# A nanobody against Bacteroidota gamma-glutamylcyclotransferase

This site on gamma-glutamylcyclotransferase from Bacteroidota mixes aromatic rings with many acidic side chains, mostly on loops. A binder has to cover the rings while offering polar partners to any carboxylates it takes out of water. All structures and binding effects described here are computed predictions, not laboratory measurements.

Target sequence, possibly one domain of the protein: MNLFVYGTLRNTYDNPMAQLLRQNARLIGHGYIPGRLFDLGWYPGATYEPDSQYRVWGDVFELSDESILKQLDDYEGIDNHPDDEYVRRDVPVQMEQEQVRCQMYVFLKADGQQILIESGNYLSK

Starting nanobody (VHH): EVQLVESGGGLVQPGGSLRLSCAASGFTVRRRVMAWYRQAPGKGRELVAGIPPSRYTYYADSVKGRFTISRDNAKNTLYLQMNSLRPEDTAVYYCAASIDDYNVLLEENYYWGQGTLVTVSS

Here is the predicted structure of the unmutated complex.
Amino acid sequence: MNLFVYGTLRNTYDNPMAQLLRQNARLIGHGYIPGRLFDLGWYPGATYEPDSQYRVWGDVFELSDESILKQLDDYEGIDNHPDDEYVRRDVPVQMEQEQVRCQMYVFLKADGQQILIESGNYLSK
Amino acid sequence: EVQLVESGGGLVQPGGSLRLSCAASGFTVRRRVMAWYRQAPGKGRELVAGIPPSRYTYYADSVKGRFTISRDNAKNTLYLQMNSLRPEDTAVYYCAASIDDYNVLLEENYYWGQGTLVTVSS
Repeated sequence: MNLFVYGTLRNTYDNPMAQLLRQNARLIGHGYIPGRLFDLGWYPGATYEPDSQYRVWGDVFELSDESILKQLDDYEGIDNHPDDEYVRRDVPVQMEQEQVRCQMYVFLKADGQQILIESGNYLSK
Repeated sequence: EVQLVESGGGLVQPGGSLRLSCAASGFTVRRRVMAWYRQAPGKGRELVAGIPPSRYTYYADSVKGRFTISRDNAKNTLYLQMNSLRPEDTAVYYCAASIDDYNVLLEENYYWGQGTLVTVSS
């Protein structure tokens, strides 16, 4: 199972959850999805929008154990409630030579008030 | 009607501790971005710590490792535990909550409490 991360879980971050991800997964490359990346203050949110001209760039990790997804879901605050900021979905991520099916934490609260990161890359915002 | 009422400020010696509380009414703290700001005399208001519905907590560099933001959903209350206090932490501390129509951390889009004074004297 693969995970696409576009924010503070990317390989360059040293926060505890990013470290936990690297202890339980292998970085297999970089890629993008069609969507919009928003700056939410100190963390980002990205939509998945198949027809978007914008792209969201991120890291692709191969998970060694799917049990880490429960810890990640809790970290993202997923309560299966209408007010949740994120939902985890399966999306096709475009890598250099192929598409790879990944889980992605998709931001649910985009309503036009958020600051768009036009580059789609949280590392160069 | 949204109300935020801060308490727990006071006078403390350097190295001491205080716990600030913010009792909220008119909304559920679990579902909002909640934050503590502070304003020292003659300075602008600065973000100290934030806690969104997720666990993406924020701390200003000046307070990392010393301050802890938390909320108690059952009491609908936001907290700021302040340890190892320094004279430069002296400020009026404000509780803030995001407006439902804005899911981002913009200061102009918050409800604000009246503030509680923290004085750290050497």

Numbering is sequential along each chain and follows no antibody scheme. Every substitution is in the nanobody. Each mutant is built on and compared with the current lead, initially the starting design.

## CDR2 at the target's Tyr43 and Glu85

P52W replaces a CDR2 proline that rests against the target's Trp42 and Tyr43. The mutant is predicted to bind more weakly and is set aside. It has no reliable modelled placement, but an indole is plausibly too large for the space, and losing proline may also loosen the loop.

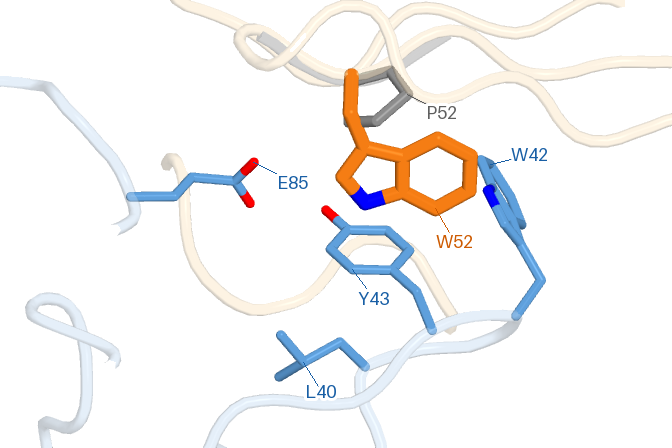
P52W overlaid on the earlier design's pose near target Trp42 and Tyr43, with the old side chain gray, the new one orange and target residues blue. These views use one predicted model apiece and draw its polar contacts as dashes; some don't hold up in repeat predictions, and the text doesn't count them.

S54Y changes a serine that lies against target Glu76 and hydrogen-bonds to Glu85. Weaker binding is predicted, so the serine stays. The new contacts are uncertain, though tyrosine probably holds its hydroxyl too far out to make the same bond.

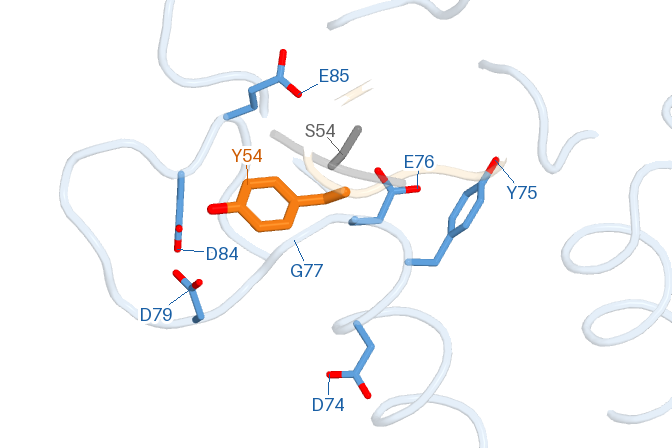
S54Y among target Tyr75, Glu76 and Glu85.

S54E exchanges the same serine, beside target Glu76 and Glu85, for glutamate. This mutant is also predicted to bind more weakly and is dropped. No dependable structure emerges, but repulsion between neighboring carboxylates is a reasonable explanation. Both replacements are also larger than serine, so room may be limited.

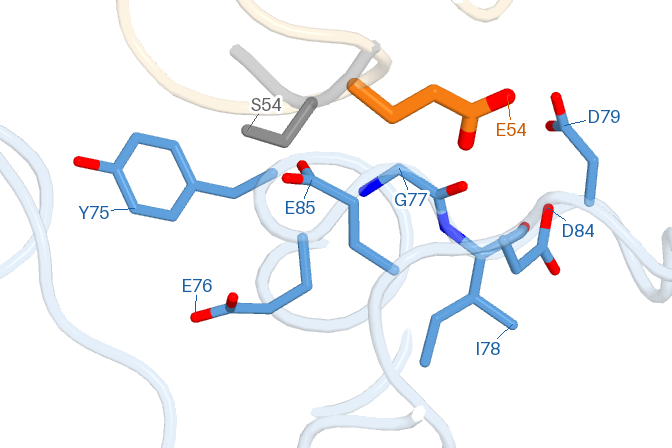
S54E overlaid on the earlier design's pose, with target Glu76, Asp84 and Glu85.

## CDR1 and the contacts around target Leu40 and Trp42

R30H/G50M alters Arg30 in CDR1, which forms a salt bridge with target Asp79, and Gly50 in CDR2, which only grazes target Trp42. The pair is predicted to bind more weakly and is not kept. Its geometry is unresolved. Histidine, shorter and mostly neutral, may fail to replace the salt bridge, or methionine may crowd the tryptophan.

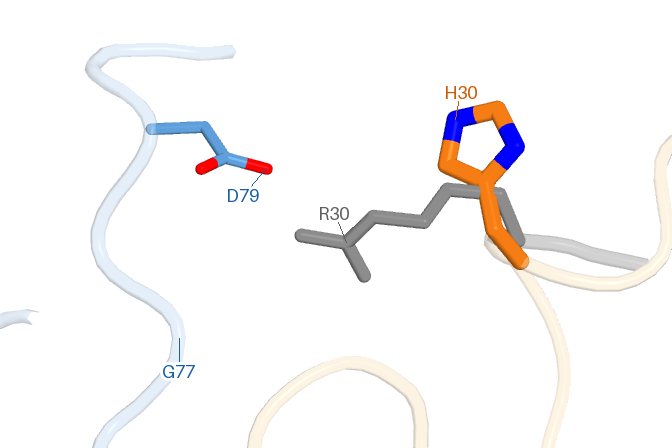
R30H overlaid on the earlier design's pose beside target Gly77 and Asp79.

G50S/V104S puts serine at two marginal contacts, Gly50 by target Trp42 and CDR3's Val104 by target Leu40. Predicted binding is weaker, and the starting design remains the current lead. The mutant cannot be placed with confidence, and such light original contacts do not explain the loss.

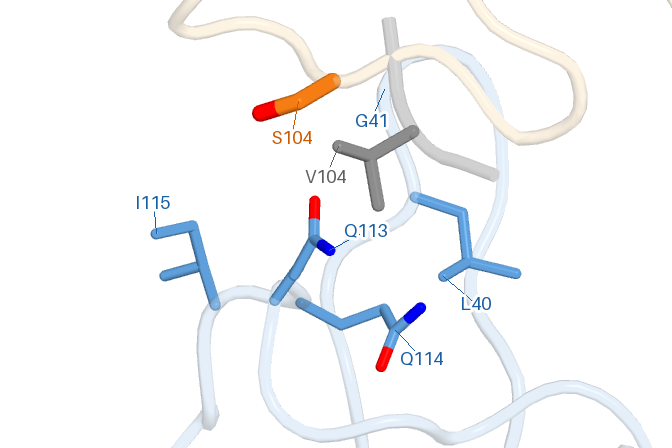
V104S near target Leu40, Gly41 and Gln113.

R31Y/V104T pairs a different replacement for that valine with one in CDR1. There, Arg31 makes a salt bridge with target Asp79, hydrogen-bonds to His81 and lies against His81 and Asp83. The mutant is predicted to bind more tightly and becomes the current lead.

The new Tyr31 hydrogen-bonds to target Asp79 and retains the packing against His81 and Asp83. The nanobody's Thr104 hydrogen-bonds to the backbone of target Leu40 and touches Trp42. Threonine keeps valine's branched shape while adding a hydroxyl, which may suit an exposed loop backbone, although this mutant cannot divide the credit between its substitutions.

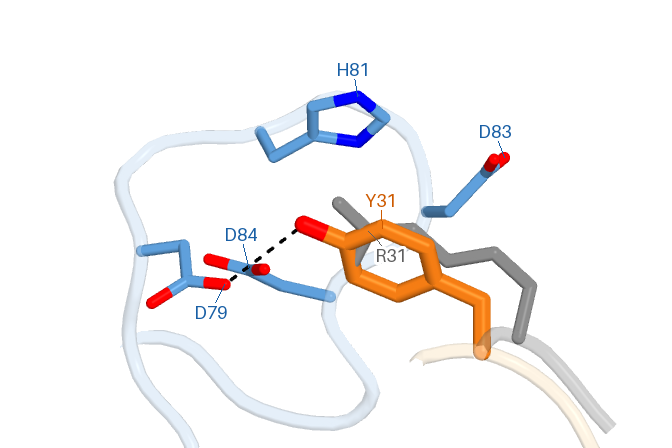
R31Y with target Asp79, His81 and Asp83.

## CDR1 and CDR2 along target Tyr75 to Tyr86

In the current lead, Ser54 touches target Glu76 and hydrogen-bonds to Glu85 through both backbone and side chain, while the nanobody's Tyr58 leans on target Trp42. S54Y/Y58M replaces both. It is predicted to bind far more weakly and is discarded, with no trustworthy structure to inspect. S54Y is unfavorable alone in the starting design, so any added cost of losing the Tyr58 ring is unknown.

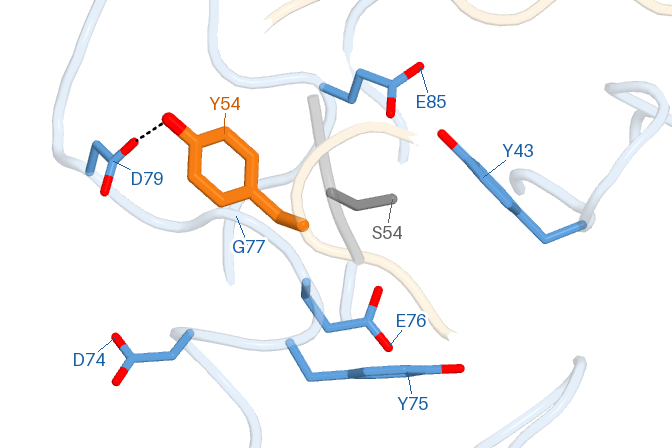
S54Y beside target Tyr43, Glu76 and Glu85.

Y31L/Y56F removes the tyrosine facing target Asp79, His81 and Asp83, along with the hydroxyl of Tyr56. That CDR2 residue nestles among target Tyr43, Tyr75, Glu76 and Tyr86, hydrogen-bonding to Glu76 by its side chain and to Trp42 by its backbone. Much weaker binding is predicted, and both tyrosines stay. The bound arrangement is uncertain, but neither new side chain can donate a hydrogen bond, which could leave target carboxylates without partners.

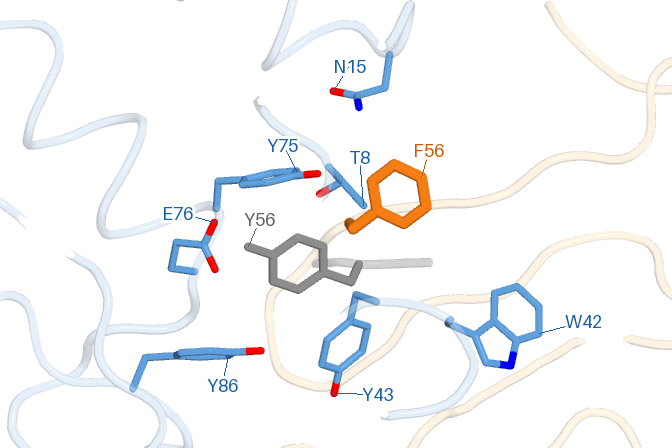
Y56F among target Tyr43, Tyr75, Glu76 and Tyr86.

R30M/S54Y changes the serine next to target Glu76 and Glu85 together with the nanobody's Arg30, which now hydrogen-bonds to the backbone of target Gly77 as well as pairing with Asp79. This combination is predicted to bind far more weakly and is not retained. Its contacts cannot be assigned. Methionine offers length without charge, so a lost salt bridge may compound the bulk at position 54.

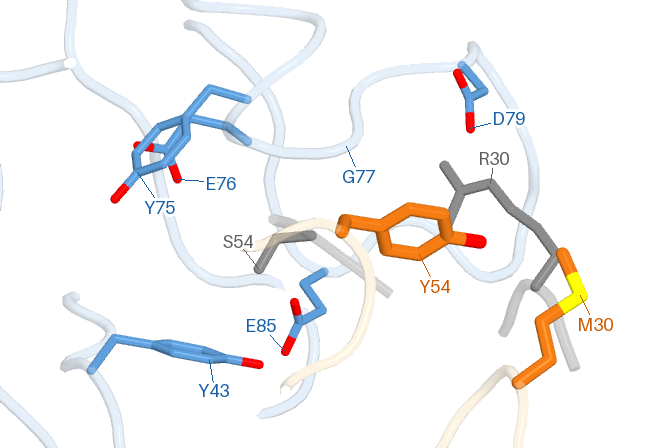
R30M/S54Y with target Glu76, Gly77, Asp79 and Glu85.

R30S/Y56F shortens the side chain that reaches target Gly77 and Asp79 and deletes the hydroxyl bonded to target Glu76. The prediction is for much weaker binding, leaving the current lead unchanged. No clear binding mode appears. Lost polar contacts at either position could be responsible, and the cost of Y56F itself is not isolated.

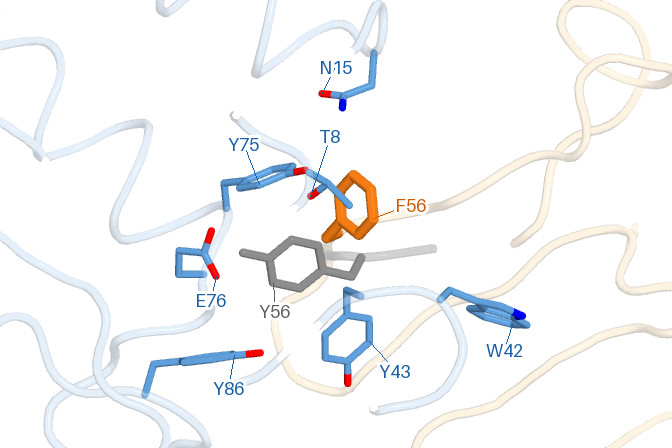
Y56F with target Trp42, Tyr43, Glu76 and Tyr86.

## The interface margins in CDR2 and CDR3

I51L/L106N changes Ile51, which just brushes target Trp42, and CDR3's Leu106, which has no lasting contact with the target. The mutant is predicted to bind more tightly, and both substitutions join the current lead.

Leu51 remains a glancing contact and Asn106 finds no steady partner, but the nanobody's Thr104 gains a hydrogen bond to the backbone of target Trp42. The benefit may therefore be indirect, with one or both substitutions adjusting how CDR3 sits.

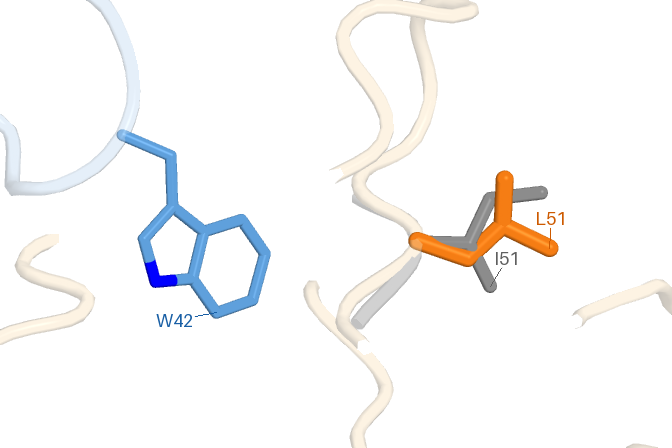
I51L beside target Trp42.

## CDR1 at the target's Asp79 loop

R30N changes only the arginine that engages target Asp79 and the Gly77 backbone. It is predicted to bind far more weakly, so Arg30 is kept. Although the mutant has no reliable placement, asparagine is neutral and probably too short to span these partners. A need for both reach and positive charge also fits the paired mutants carrying histidine, methionine or serine here.

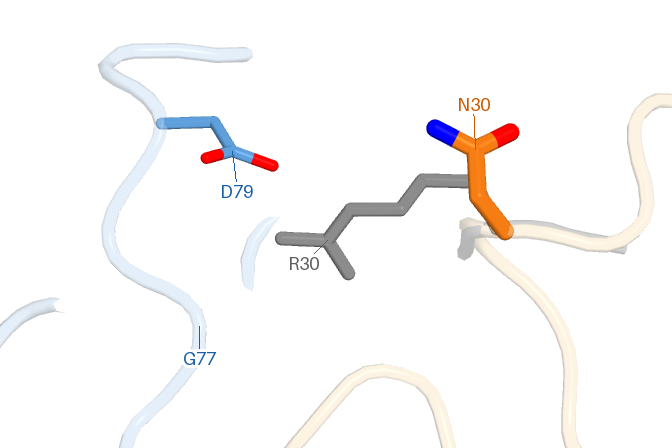
R30N near target Gly77 and Asp79.

Y31W/G50W introduces tryptophans at Tyr31, which hydrogen-bonds to target Asp79 and lies against Asp79, His81 and Asp83, and at the nanobody's Gly50, on the fringe of target Trp42. Predicted binding is much weaker, and neither is carried forward. The structure is too uncertain to show why. The lost hydroxyl may matter, as may crowding at position 50, where methionine and serine also appear in unfavorable pairs.

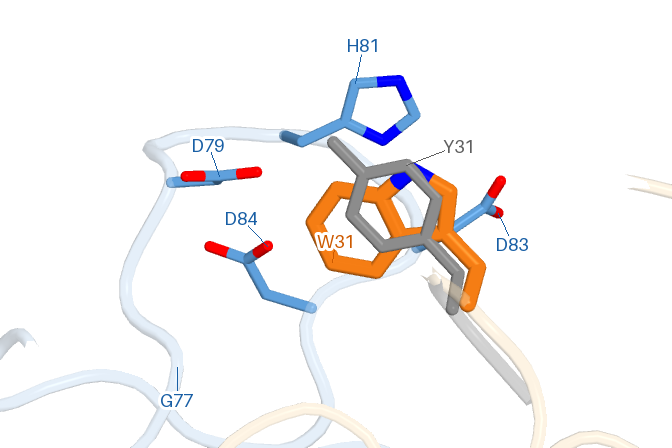
Y31W overlaid on the earlier design's pose, with target Asp79, His81 and Asp83.

Y31R swaps the same tyrosine, with its contacts to target Asp79, His81 and Asp83, for the arginine of the starting design. This mutant is predicted to bind far more weakly, so tyrosine stays.

Arg31 forms salt bridges with target Asp79 and Asp84 and touches His81, but does not pack against Asp79 or Asp83. Elsewhere in the nanobody, Ser54 gains a backbone hydrogen bond to target Glu85 and Tyr56 meets target Thr8, while Asp101 and Thr104 lose their packing against target Gln113 and Leu40, respectively. A rigid ring may fit this loop better than a flexible charged chain, whose salt bridges must compete with water.

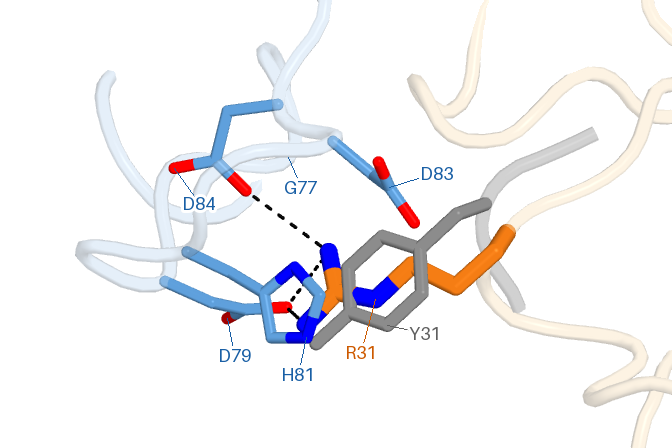
Y31R with target Asp79, His81, Asp83 and Asp84.

## CDR3 near the target's Gln113

D101L replaces a CDR3 aspartate that rests against target Gln113. The mutant is predicted to bind far more tightly and becomes the current lead.

Leu101 lies against target Lys109. The nanobody's Ser54 also gains a backbone hydrogen bond to target Glu85, and its Pro52 loses packing against target Trp42. Leucine probably suits the hydrocarbon stretch of the lysine side chain. Removing a negative charge that forms no salt bridge with the target may also ease the approach to this acidic surface.

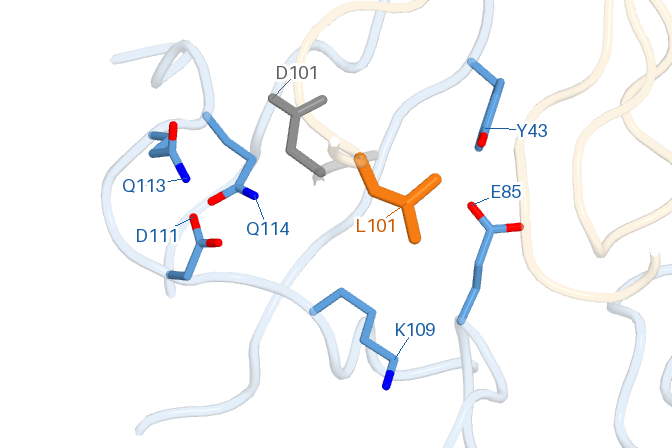
D101L near target Lys109, Asp111 and Gln113.

## The whole interface

The best design of the series carries R31Y/I51L/D101L/V104T/L106N. Its interface is modelled with confidence, and it is predicted to bind far more tightly than the starting design.

Final sequence: EVQLVESGGGLVQPGGSLRLSCAASGFTVRYRVMAWYRQAPGKGRELVAGLPPSRYTYYADSVKGRFTISRDNAKNTLYLQMNSLRPEDTAVYYCAASIDLYNTLNEENYYWGQGTLVTVSS

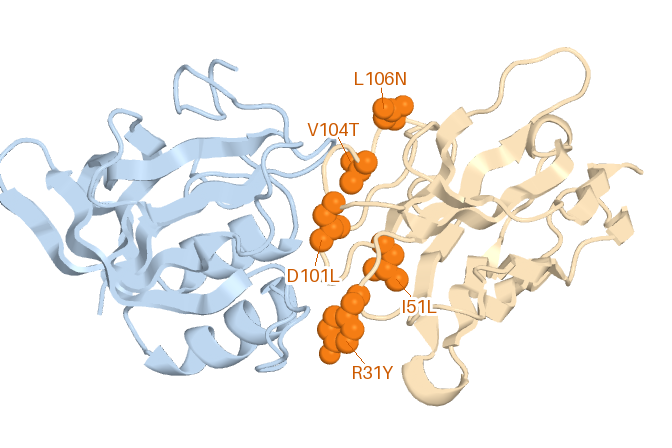
The final complex, with the target pale blue, the nanobody pale orange and the side chains that differ from the start as orange spheres.

At the target's Asp79 loop, the predictions favor a long, positive arginine at nanobody position 30 and a hydrogen-bonding tyrosine ring at 31. Acidic surroundings alone are a poor reason to choose arginine, since tyrosine outranks it at 31 in a direct comparison.

In CDR2 they favor a compact Pro52 and a small, polar Ser54. The nanobody's Arg55 pairs with target Asp74, and its Tyr56 sits among target aromatics while bonding to Glu76. Its Val33, Leu47 and Tyr58 cover target Trp42. These latter roles rest mainly on modelled contacts, as none is tested by a single substitution.

In CDR3 the predictions favor nonpolar leucine over aspartate at 101. Thr104 supplies hydrogen bonds to the backbone of target Leu40 and Trp42, though its benefit, like that of Leu51 and Asn106 in the nanobody, appears only in combination.

The predictions argue against bulky rings at 52 or 54, negative charge at 54 or 101, and loss of Arg30. With less certainty, they also discourage adding a side chain at Gly50 or removing the hydroxyl of Tyr56.